# Changing a minibinder against Lmo0101

Our target was the Lmo0101 protein from Listeriaceae, or possibly one domain of it. Its site was a largely helical surface, with leucines and phenylalanines bordered by charged side chains and loops.

Target sequence: MKKLNELSKSDLLLIFQALSDPIRLDIFLCLLKSKEKRFSGTTYNISKSTMSHHIKLLKEAKLINLRKEGTTHIYSVNQELVSLISHFFEECGEKDE

The starting binder, 93 residues long: SKELIKELVEAFEKFLKSANELAEKYLKSGNIEEGIGYLMALTFGKNVLAEFVAESEGELSEEEIEELENLIDYFTRELNEFRKKVKEKAKSQ

Predicted complex (target, then binder):
Amino acid sequence: MKKLNELSKSDLLLIFQALSDPIRLDIFLCLLKSKEKRFSGTTYNISKSTMSHHIKLLKEAKLINLRKEGTTHIYSVNQELVSLISHFFEECGEKDE
Amino acid sequence: SKELIKELVEAFEKFLKSANELAEKYLKSGNIEEGIGYLMALTFGKNVLAEFVAESEGELSEEEIEELENLIDYFTRELNEFRKKVKEKAKSQ
Repeated sequence: MKKLNELSKSDLLLIFQALSDPIRLDIFLCLLKSKEKRFSGTTYNISKSTMSHHIKLLKEAKLINLRKEGTTHIYSVNQELVSLISHFFEECGEKDE
Repeated sequence: SKELIKELVEAFEKFLKSANELAEKYLKSGNIEEGIGYLMALTFGKNVLAEFVAESEGELSEEEIEELENLIDYFTRELNEFRKKVKEKAKSQ
């Protein structure tokens, strides 16, 4: 089923570019698995400013959301976007065996 | 446009490199479940690229289509090789 016409080619490029970094890709895949998670620069051995930059890029691609609980930042995937692209994560193994 | 295709190819190649780096890291550490996560990332990249080619076929030259199809084939081979590594690692642990 084609879903790309619900996302522009530019939107898809932005998503792909946001995931083209090992740290950002790891953040997104962890959130897909865990639904919500706290992250900090110490998780990835990077500065707070570098971590904030990664988060900004993921948010601009609409891949993740941020909410605050006290002094803690809680990250989660954007479920509306994920539902639009979720079939791209499916393996074709069922058709092949 | 040609500029969008070029940017997409560059982003896709960097995405593949990023996924391979994380896959290698997690396989070396013995974290098989995270390695499977990067199998999903490779599948994502392949499926997105295949869909882009299918929707853009009338806008692409034969040369651009061939370049993108070669990239899809490369991605498919990497995915298959990675599945083997994950299975082998799981057996040895």

It laid its first two helices across that site. Every structure and binding outcome here was computed, and none was measured. Each change was made in the binder and compared with the working design, the best one up to that point.

## 1. Glu34→Asn

We began on helix 2, where Glu34 formed a salt bridge with target Lys33 but lay near the like charge of target Asp26. As a result of Glu34→Asn, predicted affinity was neither gained nor lost. Asparagine made no lasting contact, so perhaps giving up an attraction and a repulsion together cancelled out. We kept the glutamate.

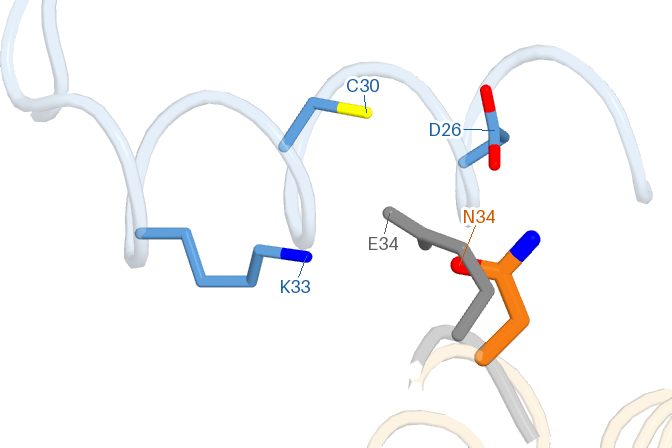
Glu34→Asn near target Asp26, Cys30 and Lys33, with the old side chain gray, the new one orange and the target's residues blue. Here and below, any dashes link polar atoms that lie close in one sampled model; the description keeps to bonds found in a majority of the models.

## 2. Glu51→Gly

Farther along that helix, Glu51 rested against target Lys2, Leu4 and Phe88. The short version for Glu51→Gly: binding was predicted to be worse. Glycine lost those contacts, and binder Tyr38 lost its hydrogen bond to target Asp26. Removing the side chain probably cost both packing and helix stability.

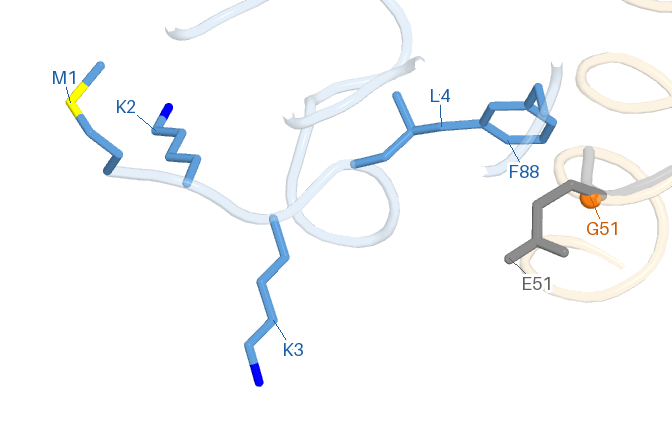
Glu51→Gly beside target Lys2, Leu4 and Phe88.

## 3. Ser18→Phe/Ala41→Val

Ser18, on helix 1, hydrogen-bonded to the target backbone at Ser20 and Asp21, while Ala41, on helix 2, touched target Leu25 and Leu29. The computed verdict on the pair: binding worsened greatly. No reliable bound arrangement emerged. Either larger side chain might have crowded the interface.

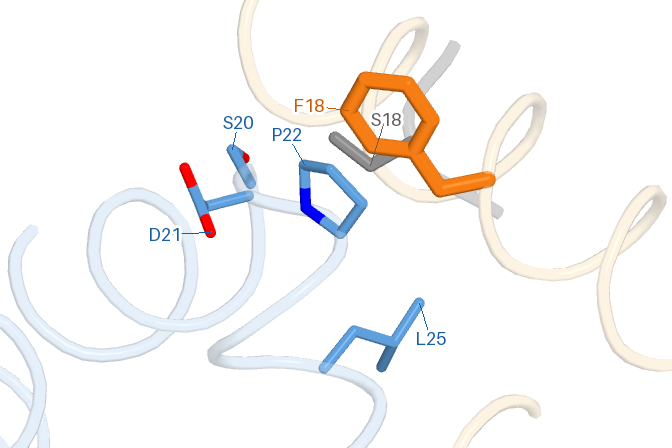
Ser18→Phe near target Ser20, Asp21, Pro22 and Leu25.

## 4. Leu8→Met

Leu8, on helix 1, leaned on target Leu13. Against the working design, Leu8→Met was predicted to bind more weakly. Methionine reached target Phe16 as well, but the hydrogen bond from binder Tyr38 disappeared. The longer, more flexible chain may have seated the helix less well.

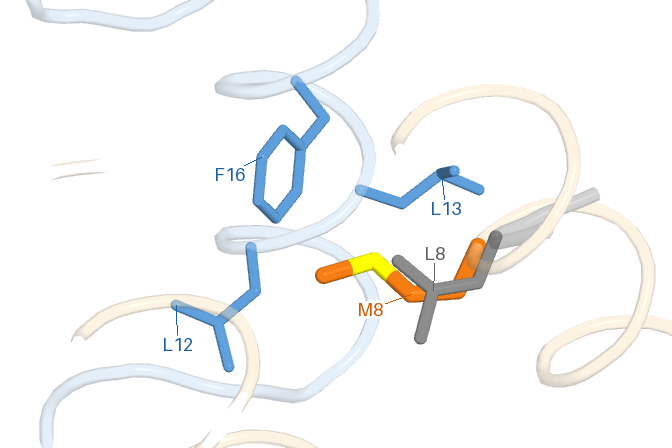
Leu8→Met among target Leu12, Leu13 and Phe16.

## 5. Leu22→Ile/Val48→Tyr

Leu22, on helix 1, met target Pro22, Leu25 and Asp26, and Val48, on helix 2, nestled among target Leu12, Phe16 and Phe88. Together, the changes rendered the modelled binder far less sticky. Its placement became uncertain. Tyrosine may have been too large for that hydrophobic cluster, though the two changes were not separated.

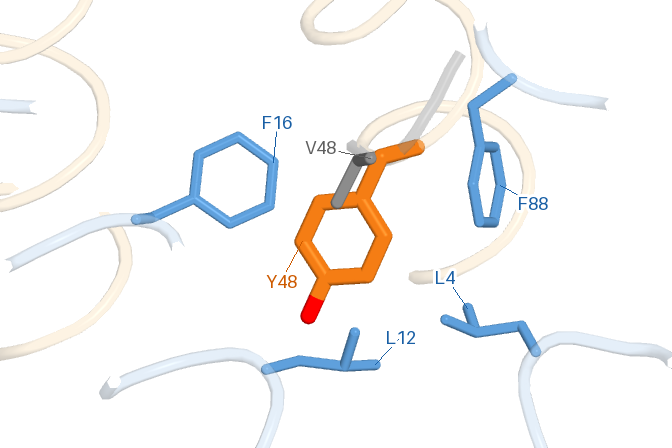
Val48→Tyr among target Leu4, Leu12, Phe16 and Phe88.

## 6. Leu22→Glu

This mutant changed only Leu22, the neighbor of target Pro22, Leu25 and Asp26. With glutamate there, much predicted affinity was lost. The packing gave way to a negative charge near target Asp26, which also lost its hydrogen bond to binder Tyr38. Repulsion and lost hydrophobic contact probably both contributed.

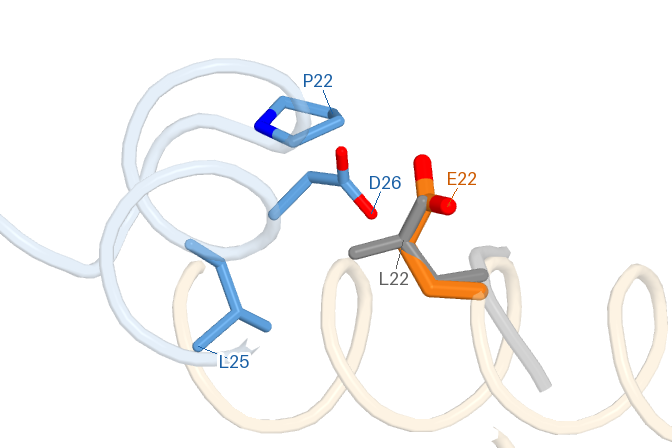
Leu22→Glu facing target Pro22, Leu25 and Asp26.

## 7. Met40→Arg

Met40, on helix 2, lay against target Phe89. In short, Met40→Arg was predicted to bind better. Arginine only grazed that ring, and binder Tyr26 lost a hydrogen bond to target Asp26, so the contacts did not explain the gain. A positive charge may have suited the target's acidic tail. This mutant became the working design.

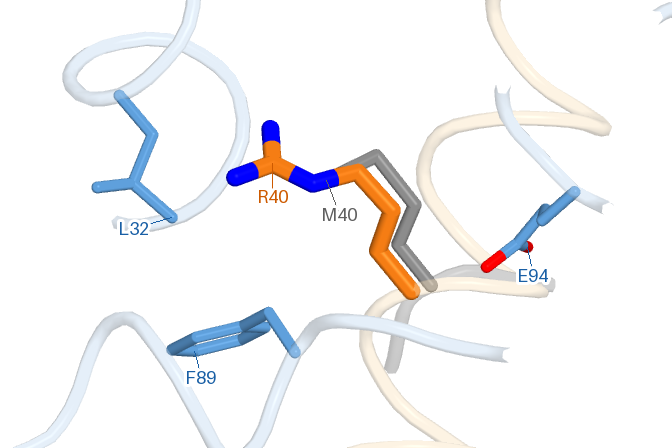
Met40→Arg near target Leu32, Phe89 and Glu94.

## 8. Leu4→Glu/Glu7→Arg

Early in helix 1, Leu4 covered target Lys9 and Leu13, and Glu7 also touched target Leu13. The modelled verdict here: binding worsened. Arginine kept its contact, but the new glutamate hardly reached target Lys9 and formed no salt bridge. Lost hydrophobic cover was a plausible cause, though neither of these changes was tested alone.

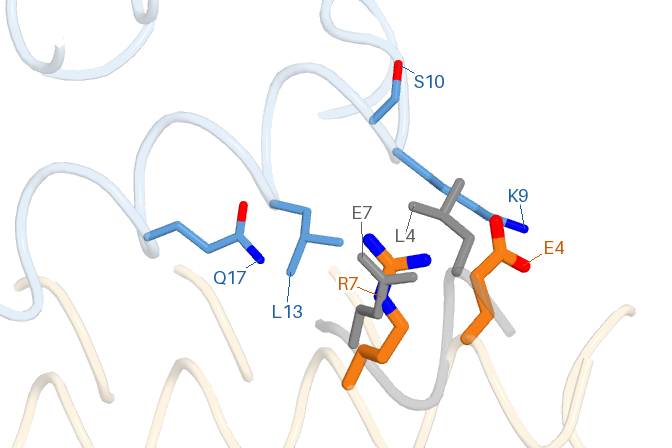
Leu4→Glu/Glu7→Arg near target Lys9, Ser10, Leu13 and Gln17.

## 9. Glu7→Ile

Next, Glu7 alone was changed, beside target Leu13. Relative to the working design, Glu7→Ile came out far weaker in the prediction. Isoleucine kept the contact, yet binder Leu22 slipped off target Pro22, and binder Tyr38 off target Asp26 and Leu29. Nothing local explained those distant losses.

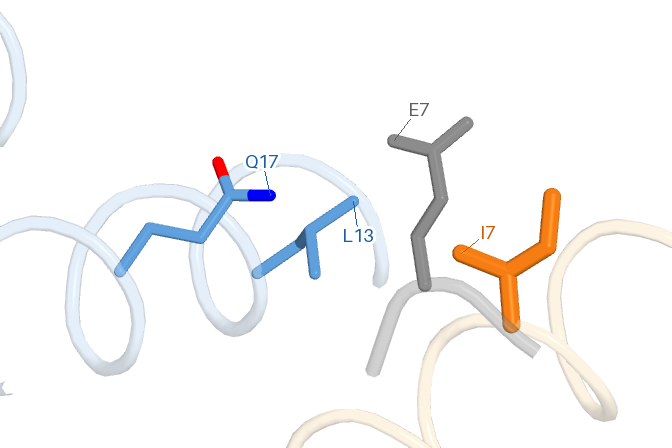
Glu7→Ile beside target Leu13 and Gln17.

## 10. Leu8→Val

In the working design, Leu8 now touched target Lys9, Leu12 and Leu13. Leu8→Val left the binder much less sticky, by prediction. Valine reached only target Leu13. Since the longer methionine had also lost ground, the position seemed to need leucine's particular shape.

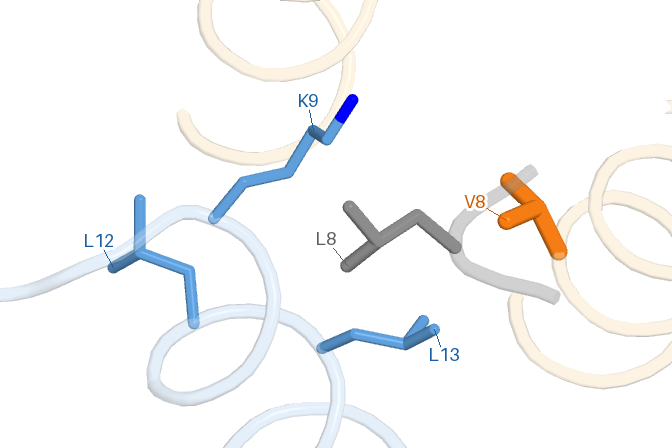
Leu8→Val against target Lys9, Leu12 and Leu13.

## 11. Glu59→Trp

Glu59, far along helix 2, formed a salt bridge with target Lys9. As a result of Glu59→Trp, computed affinity fell. Tryptophan lay against the lysine, but that packing apparently could not replace the charge pair.

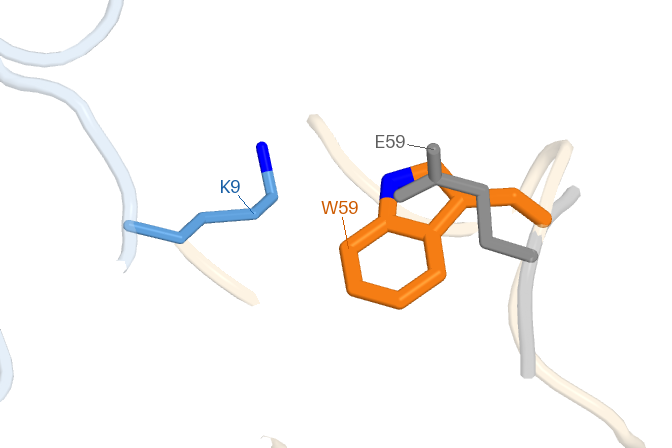
Glu59→Trp beside target Lys9.

## 12. Gly37→Met

Gly37, on helix 2, only brushed target Leu29. The short version for Gly37→Met: better predicted binding. Methionine settled onto that leucine, and binder Glu55 gained a hydrogen bond to the backbone of target Leu4. The side chain probably filled an empty hydrophobic space and may have steadied the helix. We carried it forward alongside Arg40.

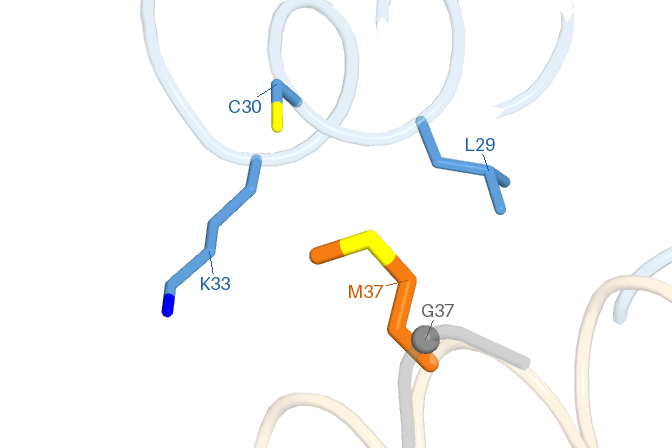
Gly37→Met near target Leu29, Cys30 and Lys33.

## 13. Phe52→Gly/Glu55→Trp

On helix 2, Phe52 lay against target Lys9, while Glu55 touched target Leu4 and hydrogen-bonded to its backbone. The predicted verdict on this pair: binding worsened sharply. Glycine held nothing, and although tryptophan reached target Leu4, Lys9 and Leu12, binder Leu8 lost target Leu12 and Leu13. The new contacts seemed to come at the expense of established ones.

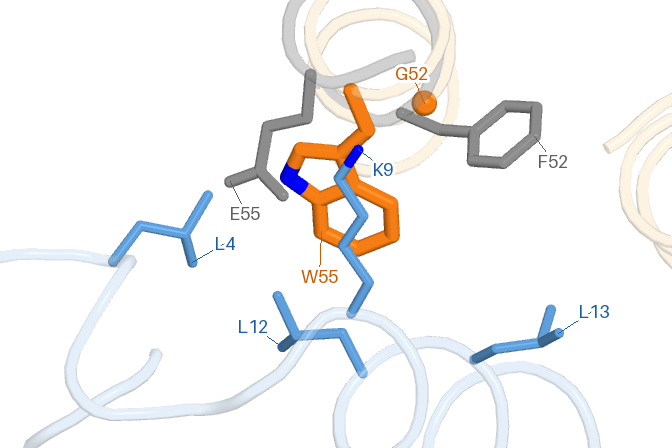
Phe52→Gly/Glu55→Trp near target Leu4, Lys9, Leu12 and Leu13, with the old binder laid onto the new pose.

## 14. Thr43→Tyr

Thr43, midway along helix 2, touched and hydrogen-bonded to target Glu91. Compared with the working design, Thr43→Tyr was weaker in the model. Tyrosine spread over target Phe89, Glu90 and Glu91 but lost the hydrogen bond, and binder Glu55 lost its own. A small polar residue perhaps fitted this edge better.

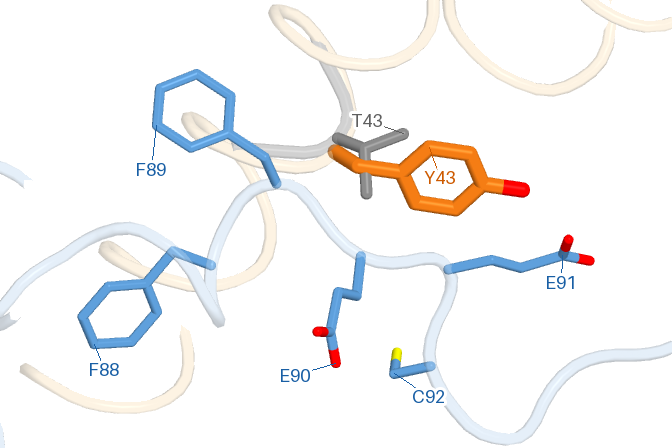
Thr43→Tyr beside target Phe89, Glu90 and Glu91.

## 15. Ser18→Val/Glu51→Ala

Ser18 hydrogen-bonded to the target backbone at Ser20 and Asp21, and Glu51 contacted target Lys2, Lys3, Leu4 and Phe88. These changes made the binder stickier in the prediction. Valine gave up the hydrogen bonds but kept target Pro22, while alanine retained target Leu4 and Phe88. Compact nonpolar groups may have suited both spots, though neither change could claim the credit alone. Both entered the working design.

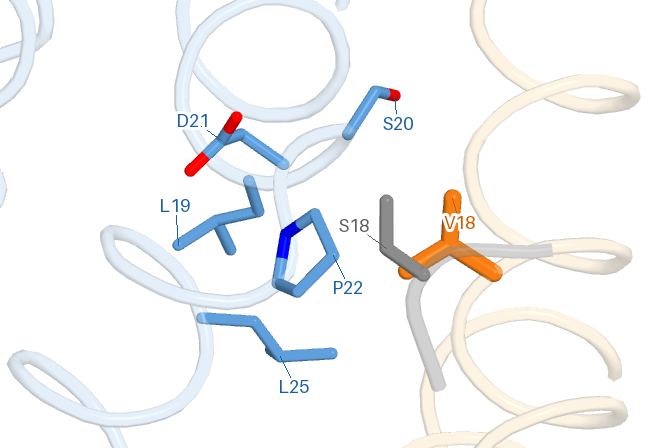
Ser18→Val near target Ser20, Asp21 and Pro22.

## 16. Gly45→Ile

Gly45, on helix 2, made only faint contact with target Phe16. With Gly45→Ile, a great deal of predicted affinity was lost. Isoleucine pressed on target Phe16 and Leu19, and the binder shifted, losing contacts at target Lys9 and Pro22. Unlike Gly37, this glycine apparently had little room to spare.

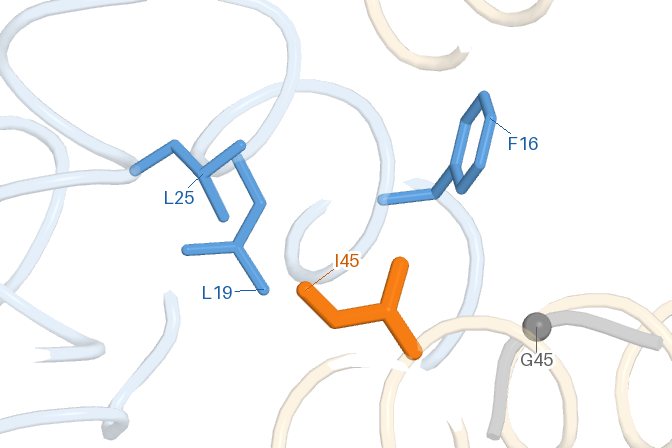
Gly45→Ile against target Phe16, Leu19 and Leu25.

## 17. Ser56→Asp

Ser56, on helix 2, was just within reach of target Lys9. In brief, Ser56→Asp brought essentially no predicted change. Aspartate formed no lasting contact, so its charge probably added little. The serine stayed.

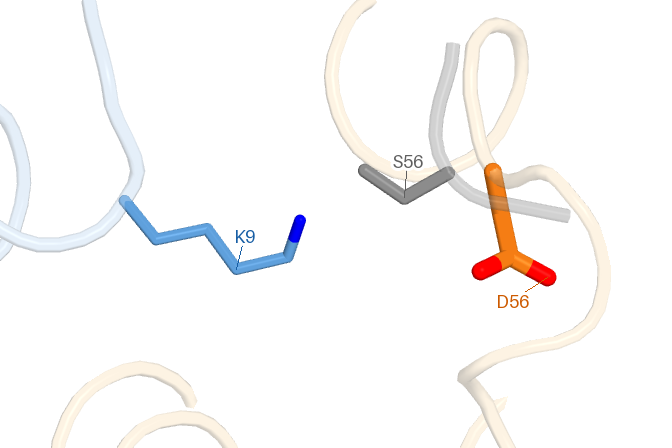
Ser56→Asp near target Lys9.

## 18. Thr43→Tyr/Ser56→Asp

Here two earlier changes were combined, at Thr43, which touched target Glu91, and Ser56, which skimmed target Lys9. The computed verdict: binding worsened greatly. Neither new residue held a contact, and binder Phe44 came off target Phe16. The separate results pointed toward tyrosine, although it had been tested on an earlier working design.

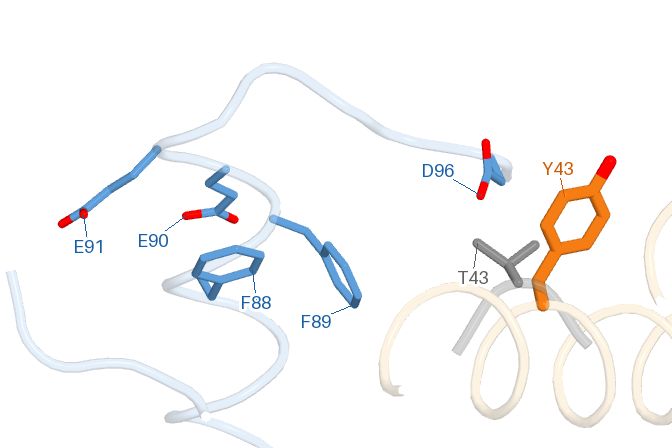
Thr43→Tyr near target Phe88, Phe89, Glu90 and Glu91.

## 19. Ala51→Asp

Ala51 sat against target Leu4 and Phe88. Set against the working design, Ala51→Asp was predicted to be weaker. Aspartate kept both contacts, but binder Glu55 let go of target Leu4. Charge alone seemed an unlikely cause, since glutamate had served here. Aspartate, like glycine, favors helices less than alanine or glutamate does.

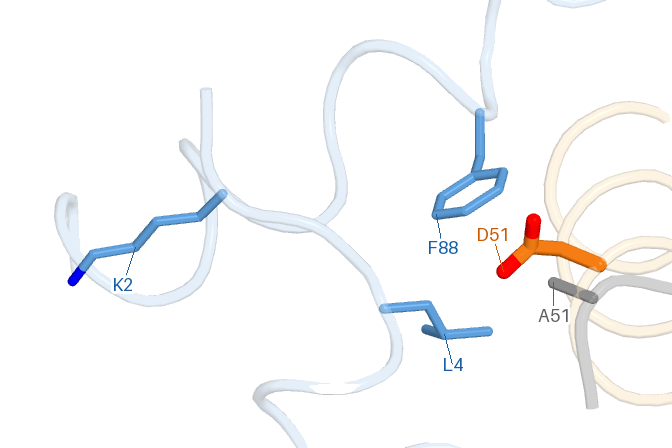
Ala51→Asp beside target Lys2, Leu4 and Phe88.

## What this target wanted

The best design carried Ser18→Val, Gly37→Met, Met40→Arg and Glu51→Ala. It was predicted to bind far better than the start, with a confidently modelled interface.

Final sequence: SKELIKELVEAFEKFLKVANELAEKYLKSGNIEEGIMYLRALTFGKNVLAAFVAESEGELSEEEIEELENLIDYFTRELNEFRKKVKEKAKSQ

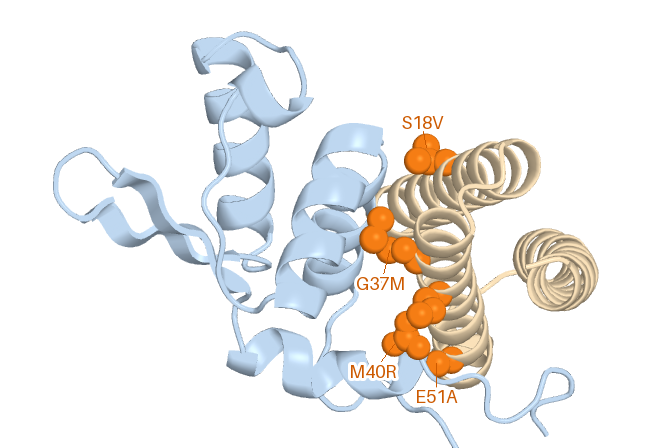
The final complex, with the target pale blue, the binder pale orange and the side chains that differ from the start as orange spheres.

The predictions favored a closely fitted hydrophobic core. Binder Phe15, Phe44 and Val48 gathered around target Phe16, the latter two also meeting target Phe88. Leucine was preferred at binder position 8, against target Leu12 and Leu13. Binder Leu22 and Val18 covered target Pro22, and Met37 covered target Leu29. Alanine served at binder position 51, judged together with Val18.

Around that core, the models favored binder Glu59 paired with target Lys9, along with glutamate at binder position 7, arginine at 40 and the small, polar threonine at 43. Binder Tyr38 hydrogen-bonded to target Asp26, a link that several weaker mutants lost.

They disfavored bulk at binder positions 43 and 45, an acid at 22, and glycine or aspartate at 51. Larger side chains often touched more of the target yet fared worse, so added contact seemed useful only where there was room for it.